# Nanobody recognition of a Leucobacter chlorite dismutase family protein

The target is a chlorite dismutase family protein from Leucobacter.

Target sequence: MSDPAFDLAPVSAAPEAQVEPDGPELLFSLFATFRVSSSHPVVLDGRDVPGIVRELEDVARELDDEGVVLRGWYDVSGVRSDADLLVWLQGIAPEDLQWSLRQLRRTALLAPLIRTWGALGIVVDDAGSVVEASTDPLVDTAPRQWLSITTATAHPGTVRAVSGDVTVQVAAAHGVGDADWIVTHEADELAWIVNHLRDAGDGSARLGVLAGRLVDPAEIIEVLQ

Starting nanobody, numbered sequentially rather than by an antibody scheme: QVQLQESGGGLVQAGGSLRLSCAASGSIPSIWDLTWYRQAPGKQREWVATMDSRGKTEYASSVEGRFTLSRDNAKNTVYLQMNSLKPEDTAVYYCNLDDLVEDYWGQGTQVTVSS

Computed backbone of the complex, before any changes:
């Protein structure tokens, strides 16, 4: 008999969540946006800027050691009034993603920021089946220069694409937040994403669209100015 | 929708103690982190301590050993017991609840530690 309540955290969340040796590992995508607070600005005066950047890089390495991939940081400033910076995380457990976001938010660079939006979904294939995290080809791809995230209440009809000019990932988010579907488009040129979305047609089920440019950790300071 | 209310701030002499409370109401998710941050005038907000929904706690090195998180599940309240207070602990303390999708903040409570 384990300890009261805490150690027994509703076990119904655990029984079929345990992966058999031959069963699939789920792949989750987590997106979070942050903005600079007008009341609580980022203060770098007297700070070791290279050390602040290194702290963020060290956290990304720590996440990776725990099986959480930080796929990228994105400059979303100027695109939406409620966000400046976006992070994209991938992992096999929501608890690890929660822990990862906590580690990032403890850093000197992110602690003063306001988190403005988040989305979490399970990556699926074209048949709507969950993908196997250990064998999914998108897990090992490098991030592309531009990212677009579309959220929707109905399946957008978008076909997953693992190669070509535009890379597309689809995730199911039913019951997690306001959206049922999260679709990412990545490309080396923003125009390729715009053309792809225009050619794909009807956006009537969309709740929102967010676009961003990939930045390295050193560039984040400029985004937050 | 979650609402957070901090209380328990005030003026205390160095070496003294205060207990802050963060009371949560509304639709509280089953997976969450509750975090205390603080911000002193002219400085950026910094992390102080976090409790997850399972009760696991972690502390910033500057407060470890002096500050303790606890909770009362019946009241949906997390407490920050602050002992051996120092003037550098003077700040507005904010509680934050994060459920992976949504991020909720209280309005903050002032803690002032006099020399």
């Amino acid at each position: 008999m384990s300890d009261p309540a805490f150690d027994l955290a509703p076990v119904s969340a655990a029984p079929e969540a345990q992966v058999e040796p031959d069963g699939p590992e789920l792949l989750f995508s987590l997106f979070a946006t942050f903005r600079v607070s007008s009341s609580h600005p980022v203060v770098l005066d007297g700070r070791d800027v290279p050390g602040i950047v290194r702290e963020l890089e060290d956290v990304a390495r720590e996440l990776d050691d725990e099986g959480v991939v930080l796929r990228g940081w994105y400059d979303v400033s100027g695109v939406r009034s409620d966000a400046d910076l976006l992070v994209w995380l991938q992992g096999i457990a929501p608890e690890d993603l929660q822990w990862s976001l906590r580690q990032l938010r403890r850093t000197a660079l992110l602690a003063p920021l306001i988190r403005t939006w988040g989305a979490l979904g399970i990556v699926v294939d074209d048949a709507g089946s969950v993908v196997e995290a250990s064998t999914d080809p998108l897990v090992d791809t490098a991030p592309r220069q531009w990212l677009s995230i579309t959220t929707a209440t109905a399946h957008p009809g978008t076909v997953r694409a693992v190669s070509g000019d535009v890379t597309v990932q689809v995730a199911a988010a039913h019951g997690v937040g306001d959206a049922d579907w999260i679709v990412t488009h990545e490309a080396d040129e923003l125009a390729w994403i715009v053309n792809h979305l225009r050619d794909a047609g009807d956006g009537s089920a969309r709740l929102g669209v967010l676009a961003g440019r990939l930045v390295d950790p050193a560039e984040i300071i400029e985004v937050l100015q | 929708q979650v609402q957070l209310q901090e209380s328990g701030g005030g003026l205390v002499q160095a070496g003294g103690s205060l207990r802050l409370s963060c009371a949560a109401s509304g639709s509280i998710p089953s997976i969450w982190d509750l975090t205390w941050y603080r911000q002193a005038p002219g400085k950026q907000r910094e992390w102080v301590a976090t409790m997850d929904s399972r009760g696991k706690t972690e502390y910033a090195s500057s407060v470890e050993g002096r500050f303790t998180l606890s909770r009362d599940n019946a009241k949906n309240t997390v407490y920050l017991q602050m002992n051996s207070l120092k003037p550098e602990d003077t700040a507005v303390y904010y509680c934050n609840l994060d459920d992976l999708v949504e991020d909720y903040w209280g309005q903050g409570t002032q803690v002032t530690v006099s020399s």

Every structure and every judgement of binding below comes from computation, not from experiment.

## The tip of CDR3

The first mutant carries L100R, which is expected to reduce affinity. In the starting binder, L100 rests against target L30, P94 and Q98, and its backbone hydrogen bonds to target R115. The mutant cannot be placed reliably, so its contacts are unknown, but a charged side chain plausibly suits this largely nonpolar patch poorly. The starting design remains the parent sequence.

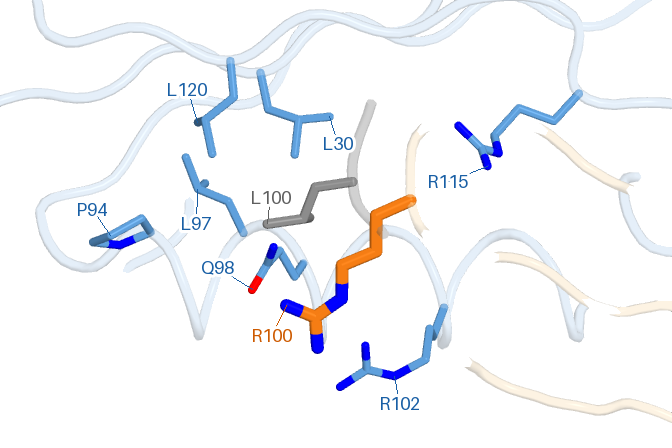
L100R near target L30, P94, Q98 and R115, with the old side chain in gray, the new one in orange and target residues in blue. Only one of the repeated predictions is pictured each time, with dashes for its possible hydrogen bonds; the text follows the consensus of the predictions, so the two can differ.

With V101Y, computed binding goes down. Binder V101 touches target V176 and makes a backbone hydrogen bond to target R115. Tyrosine may be too bulky here, although there is no dependable model of the mutant complex to confirm this. Valine stays.

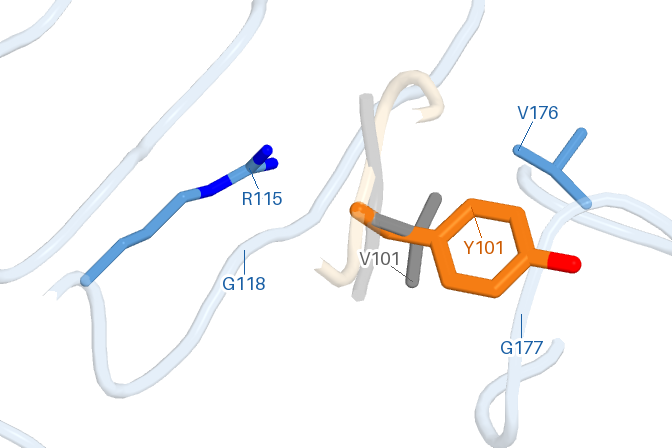
V101Y beside target R115, G118, V176 and G177.

## CDR2 and CDR3

The CDR2 mutation D52S is expected to hurt. Binder D52 only grazes target R102, and the mutant has no well-defined binding mode. Losing a negative charge near an arginine could matter, but so marginal a contact explains little. The mutation is dropped.

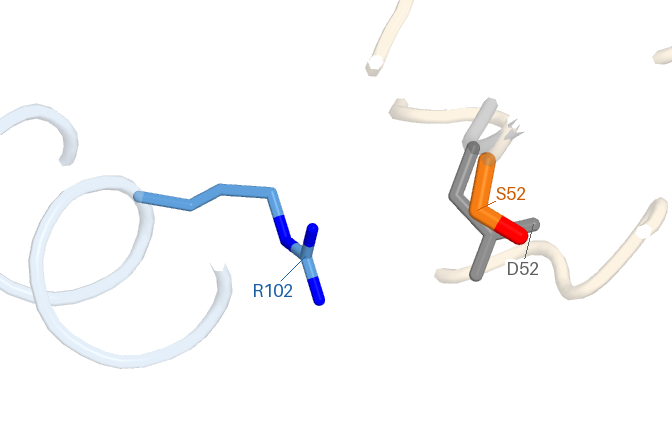
D52S beside target R102.

Combining R54G+V101S lowers computed binding. Binder R54 has no lasting contact with the target, whereas V101 supplies the nonpolar contact with target V176. The mutant's position on the target is uncertain, and the two mutations cannot be separated in this comparison. The parent sequence is unchanged.

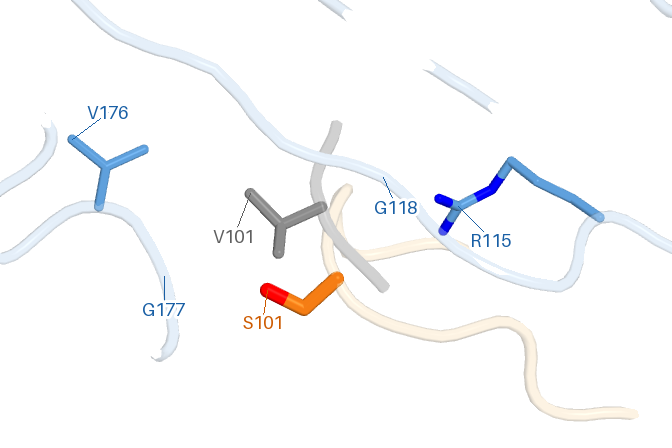
V101S with target R115, G118, V176 and G177.

## CDR1 and CDR3 around target Q98 and R115

S30G+D99S is expected to enhance affinity, and this mutant becomes the parent sequence. Binder position 30, in CDR1, makes no stable contact as either serine or glycine. In CDR3, D99 also lacks one, but S99 forms a backbone hydrogen bond to target R115. The nanobody shifts and engages target Q98 more fully, through packing by binder I31 and hydrogen bonds from D33 and the L100 backbone. Framework hydrogen bonds from R45 to target P112 and from Y94 to target H40 are lost. Greater flexibility or the removal of a charge may let the loops settle better, but neither mutation can be credited alone.

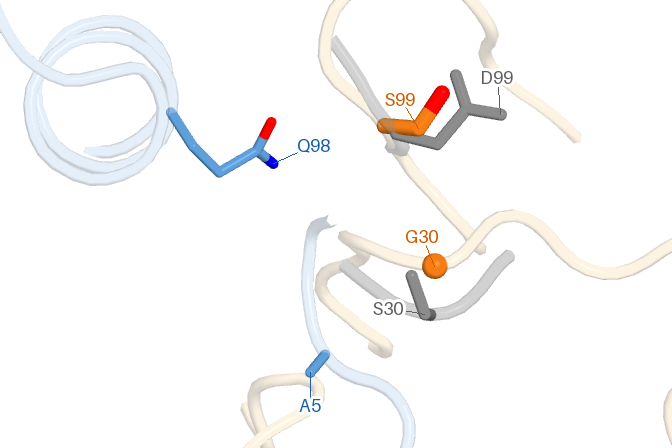
S30G+D99S with target A5 and Q98.

On this background, V101S is expected to hurt. Binder V101 now lies against target G118, A119, L120 and V176, whereas serine merely brushes target R115. The binder moves, gaining framework contacts through Y37 and Q44 but losing those of I31 and D33 with target Q98. Valine is retained. Together with the tyrosine result, this suggests that the site prefers a compact hydrophobic side chain.

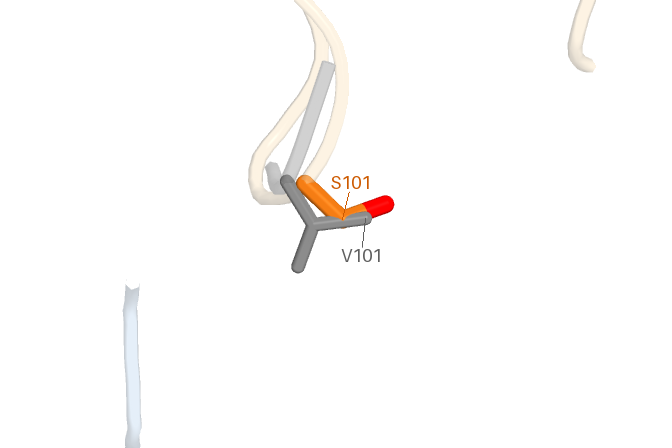
V101S, with the old binder laid onto the new pose and no target residue close enough to be drawn.

When L100R is introduced into the current parent sequence, computed binding falls sharply. Here the leucine sits among target P94, L97, Q98 and L120, with backbone hydrogen bonds to target Q98 and R115. No trustworthy complex emerges for the mutant, which is discarded. The cost of burying a charge against nonpolar residues is again a likely reason.

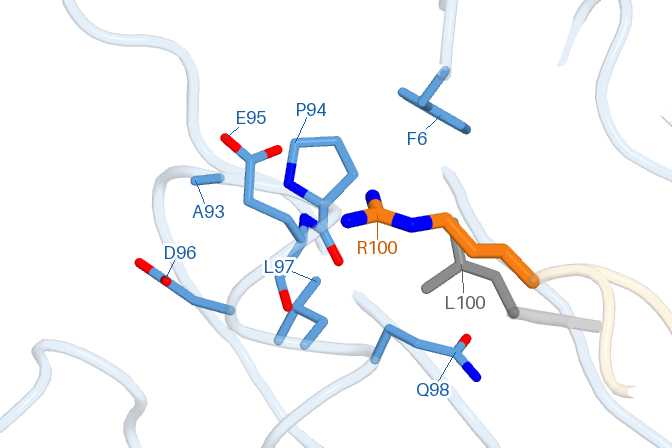
L100R laid onto the earlier design's pose, near target F6, P94, L97 and Q98.

## CDR3 and the target arginines R105 and R115

The mutation D103Y is expected to reduce affinity. Binder D103 forms a salt bridge with target R105 and leans on target R115. In a shifted pose, tyrosine keeps the R115 contact, packs against target T116 and hydrogen bonds to its backbone. These additions apparently do not repay the lost salt bridge, and aspartate stays.

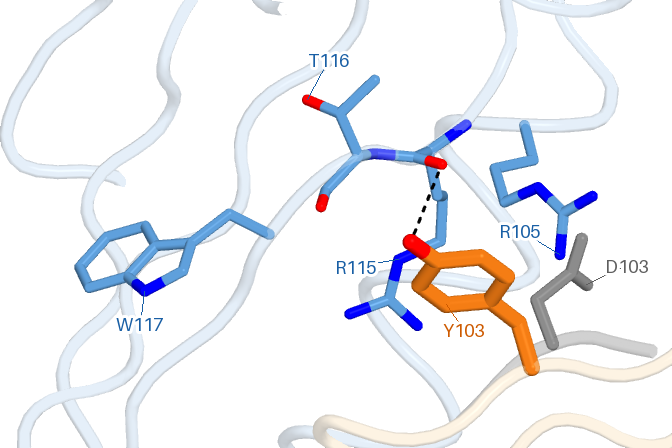
D103Y with target R105, R115, T116 and W117.

With D98S, computed binding goes up substantially, making this mutant the parent sequence. Binder D98 forms salt bridges with target R105 and R115. Serine gives these up while keeping the backbone hydrogen bond to target Q98. The nanobody repositions: its R45 packs against target P112 and hydrogen bonds to that residue's backbone, and its V101 makes a main-chain hydrogen bond with target G118. Binder L100 and V101 lose touch with target L120.

A salt bridge is therefore not automatically an asset. A carboxylate must shed water to enter an interface, and it can constrain the geometry around it. With binder D103 able to pair with both arginines, a small neutral residue at position 98 may allow a better overall fit.

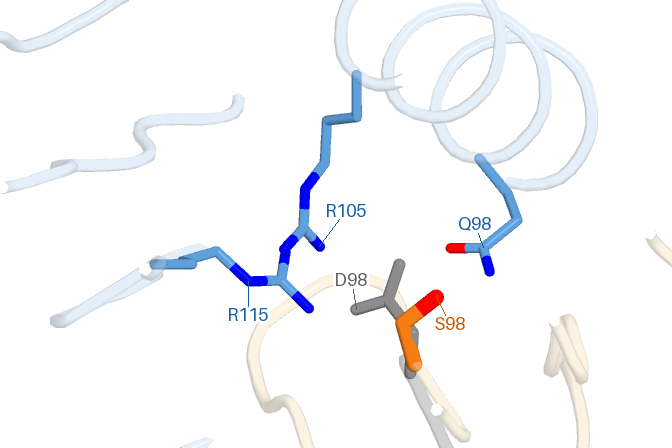
D98S with target Q98, R105 and R115.

D33N+D103G is expected to hurt considerably. In the parent sequence, D33 hydrogen bonds to target Q98 and forms a salt bridge with target R102, while D103 pairs with target R105 and R115. The mutant lacks both carboxylates and cannot be placed with confidence. Lost charge pairing is a reasonable explanation, though each mutation's share is unknown, and neither is kept.

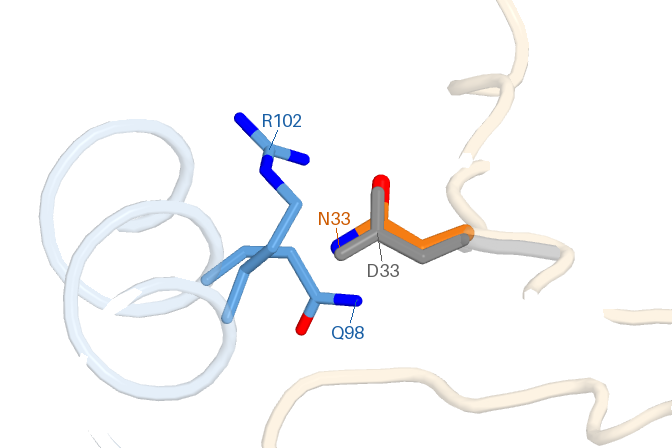
D33N laid onto the earlier design's pose, beside target Q98 and R102.

For S98D+S99T, computed binding drops steeply. Aspartate at binder position 98 restores the salt bridges to target R105 and R115, and T99 preserves the backbone hydrogen bond to R115. As the pose shifts, binder T50 gains a hydrogen bond to target R106, but Q44 leaves target V43 and R45 no longer packs against target H40. The result agrees with the earlier preference for serine at position 98, although threonine may also contribute. Both serines remain.

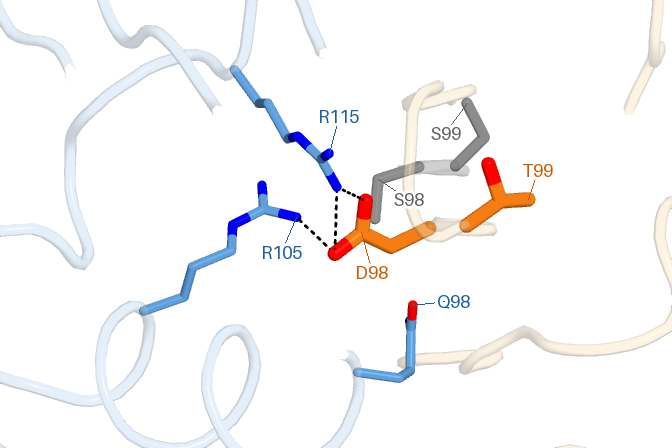
S98D+S99T with target Q98, R105 and R115.

## CDR2 and CDR3 along the target helix

E58P+S99R is expected to reduce affinity markedly. Binder E58 forms salt bridges with target R102 and R106, whereas proline only rests against R106. Binder R99 keeps the backbone hydrogen bond to target R115. Elsewhere, binder I31 loses target E95 and Q98, and L100 exchanges target L97 for L120. Removing an acid and adding a base probably both sit badly with this arginine-rich surface, and proline may strain the backbone, but these effects are not isolated. The parent sequence stands.

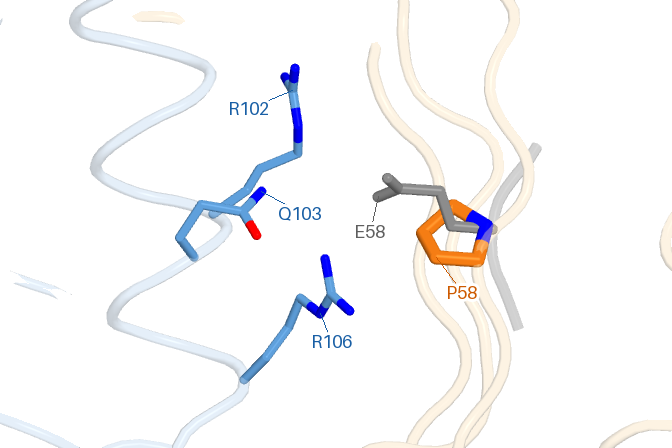
E58P facing target R102, Q103 and R106.

## CDR1 and its surroundings

The mutation P29S is expected to help, and it enters the parent sequence. Binder P29 has no persistent target contact, and serine only just reaches target V11, so direct contacts do not explain the gain. Replacing a rigid proline may let CDR1 relax. Binder A24 now packs against target F6, and Y37 hydrogen bonds to the backbone of target R105. In exchange, binder E58 loses its salt bridge to target R102, and V101 and E102 lose backbone hydrogen bonds to target G118 and R115, respectively.

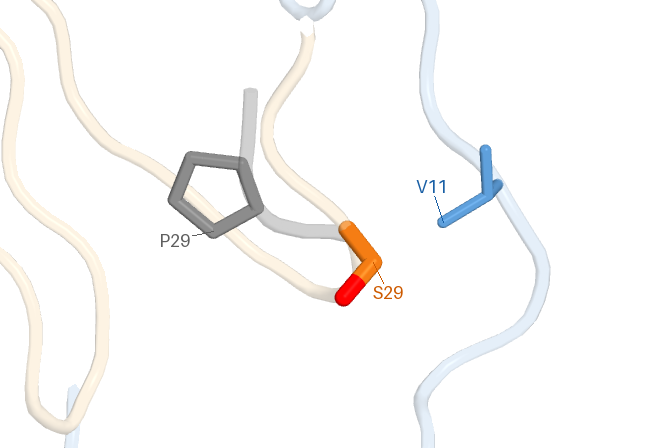
P29S beside target V11.

With D33E+L100F, computed binding goes down by a wide margin. Binder E33 maintains the salt bridge to target R102 but loses the contacts that aspartate makes with target Q98. Binder F100 retains the leucine's packing partners and adds target L120, yet its backbone no longer hydrogen bonds to Q98. Among other changes, binder I31 leaves target P94, while E58 regains its salt bridge to target R102. Poorer engagement of Q98 may underlie the loss, but it cannot be assigned to either mutation, and both are rejected.

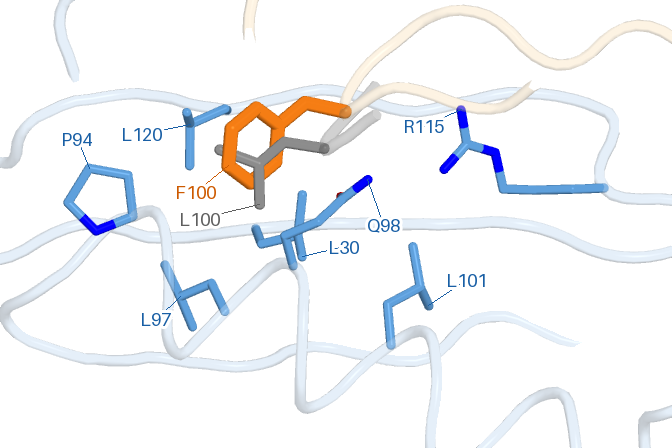
L100F among target L30, P94, L97, Q98 and L120.

D33Y is expected to hurt greatly. Tyrosine still packs against target Q98 and R102, but the salt bridge to R102 becomes a hydrogen bond and the hydrogen bond to Q98 disappears. Binder I31 loses target P94 and Q39 loses its hydrogen bond to target S39, although E58 pairs again with target R102. A short acidic side chain seems well suited to serving Q98 and R102 at once, and D33 is kept.

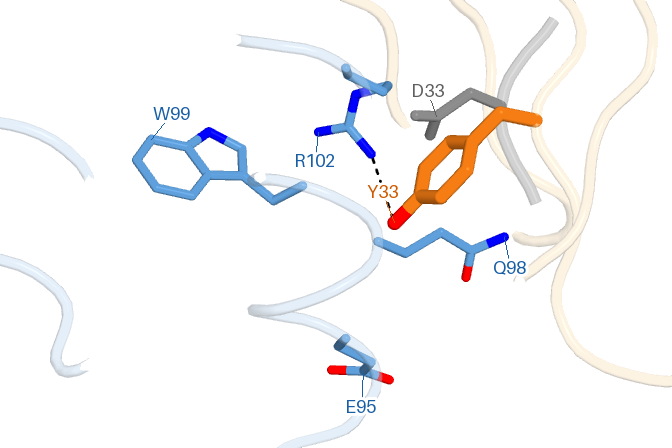
D33Y with target E95, Q98, W99 and R102.

## The interface as a whole

The best design carries P29S+S30G+D98S+D99S. Its predicted binding is far better than that of the starting nanobody, and its interface is modelled with confidence.

Final sequence: QVQLQESGGGLVQAGGSLRLSCAASGSISGIWDLTWYRQAPGKQREWVATMDSRGKTEYASSVEGRFTLSRDNAKNTVYLQMNSLKPEDTAVYYCNLSSLVEDYWGQGTQVTVSS

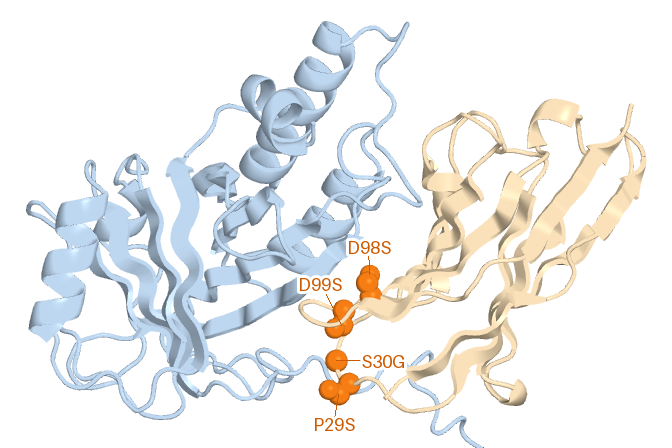
The final complex, with the target in pale blue, the binder in pale orange and side chains that differ from the start as orange spheres.

The predictions favor a binder with an aliphatic CDR3 tip: leucine at position 100 against target L30, P94, L97 and Q98, and valine at 101 against target G118, A119, L120 and V176. They also favor acids at particular sites, with binder D33 engaging target Q98 and R102, and D103 pairing with target R105. Binder E58 pairs with target R106, though support for it rests on a double mutant. Framework residues Y37, Q39, Q44, R45 and W47 extend the modelled interface over target H40, V43, R106, A111 and P112, but are untested by mutation.

Small neutral residues are preferred at binder positions 98 and 29, both as serine, with G30 and S99 supported only as a pair. The predictions argue against arginine at 100, tyrosine or serine at 101, and tyrosine in place of the aspartates at 33 and 103. They also disfavor aspartate at 98, even though it forms salt bridges with the target.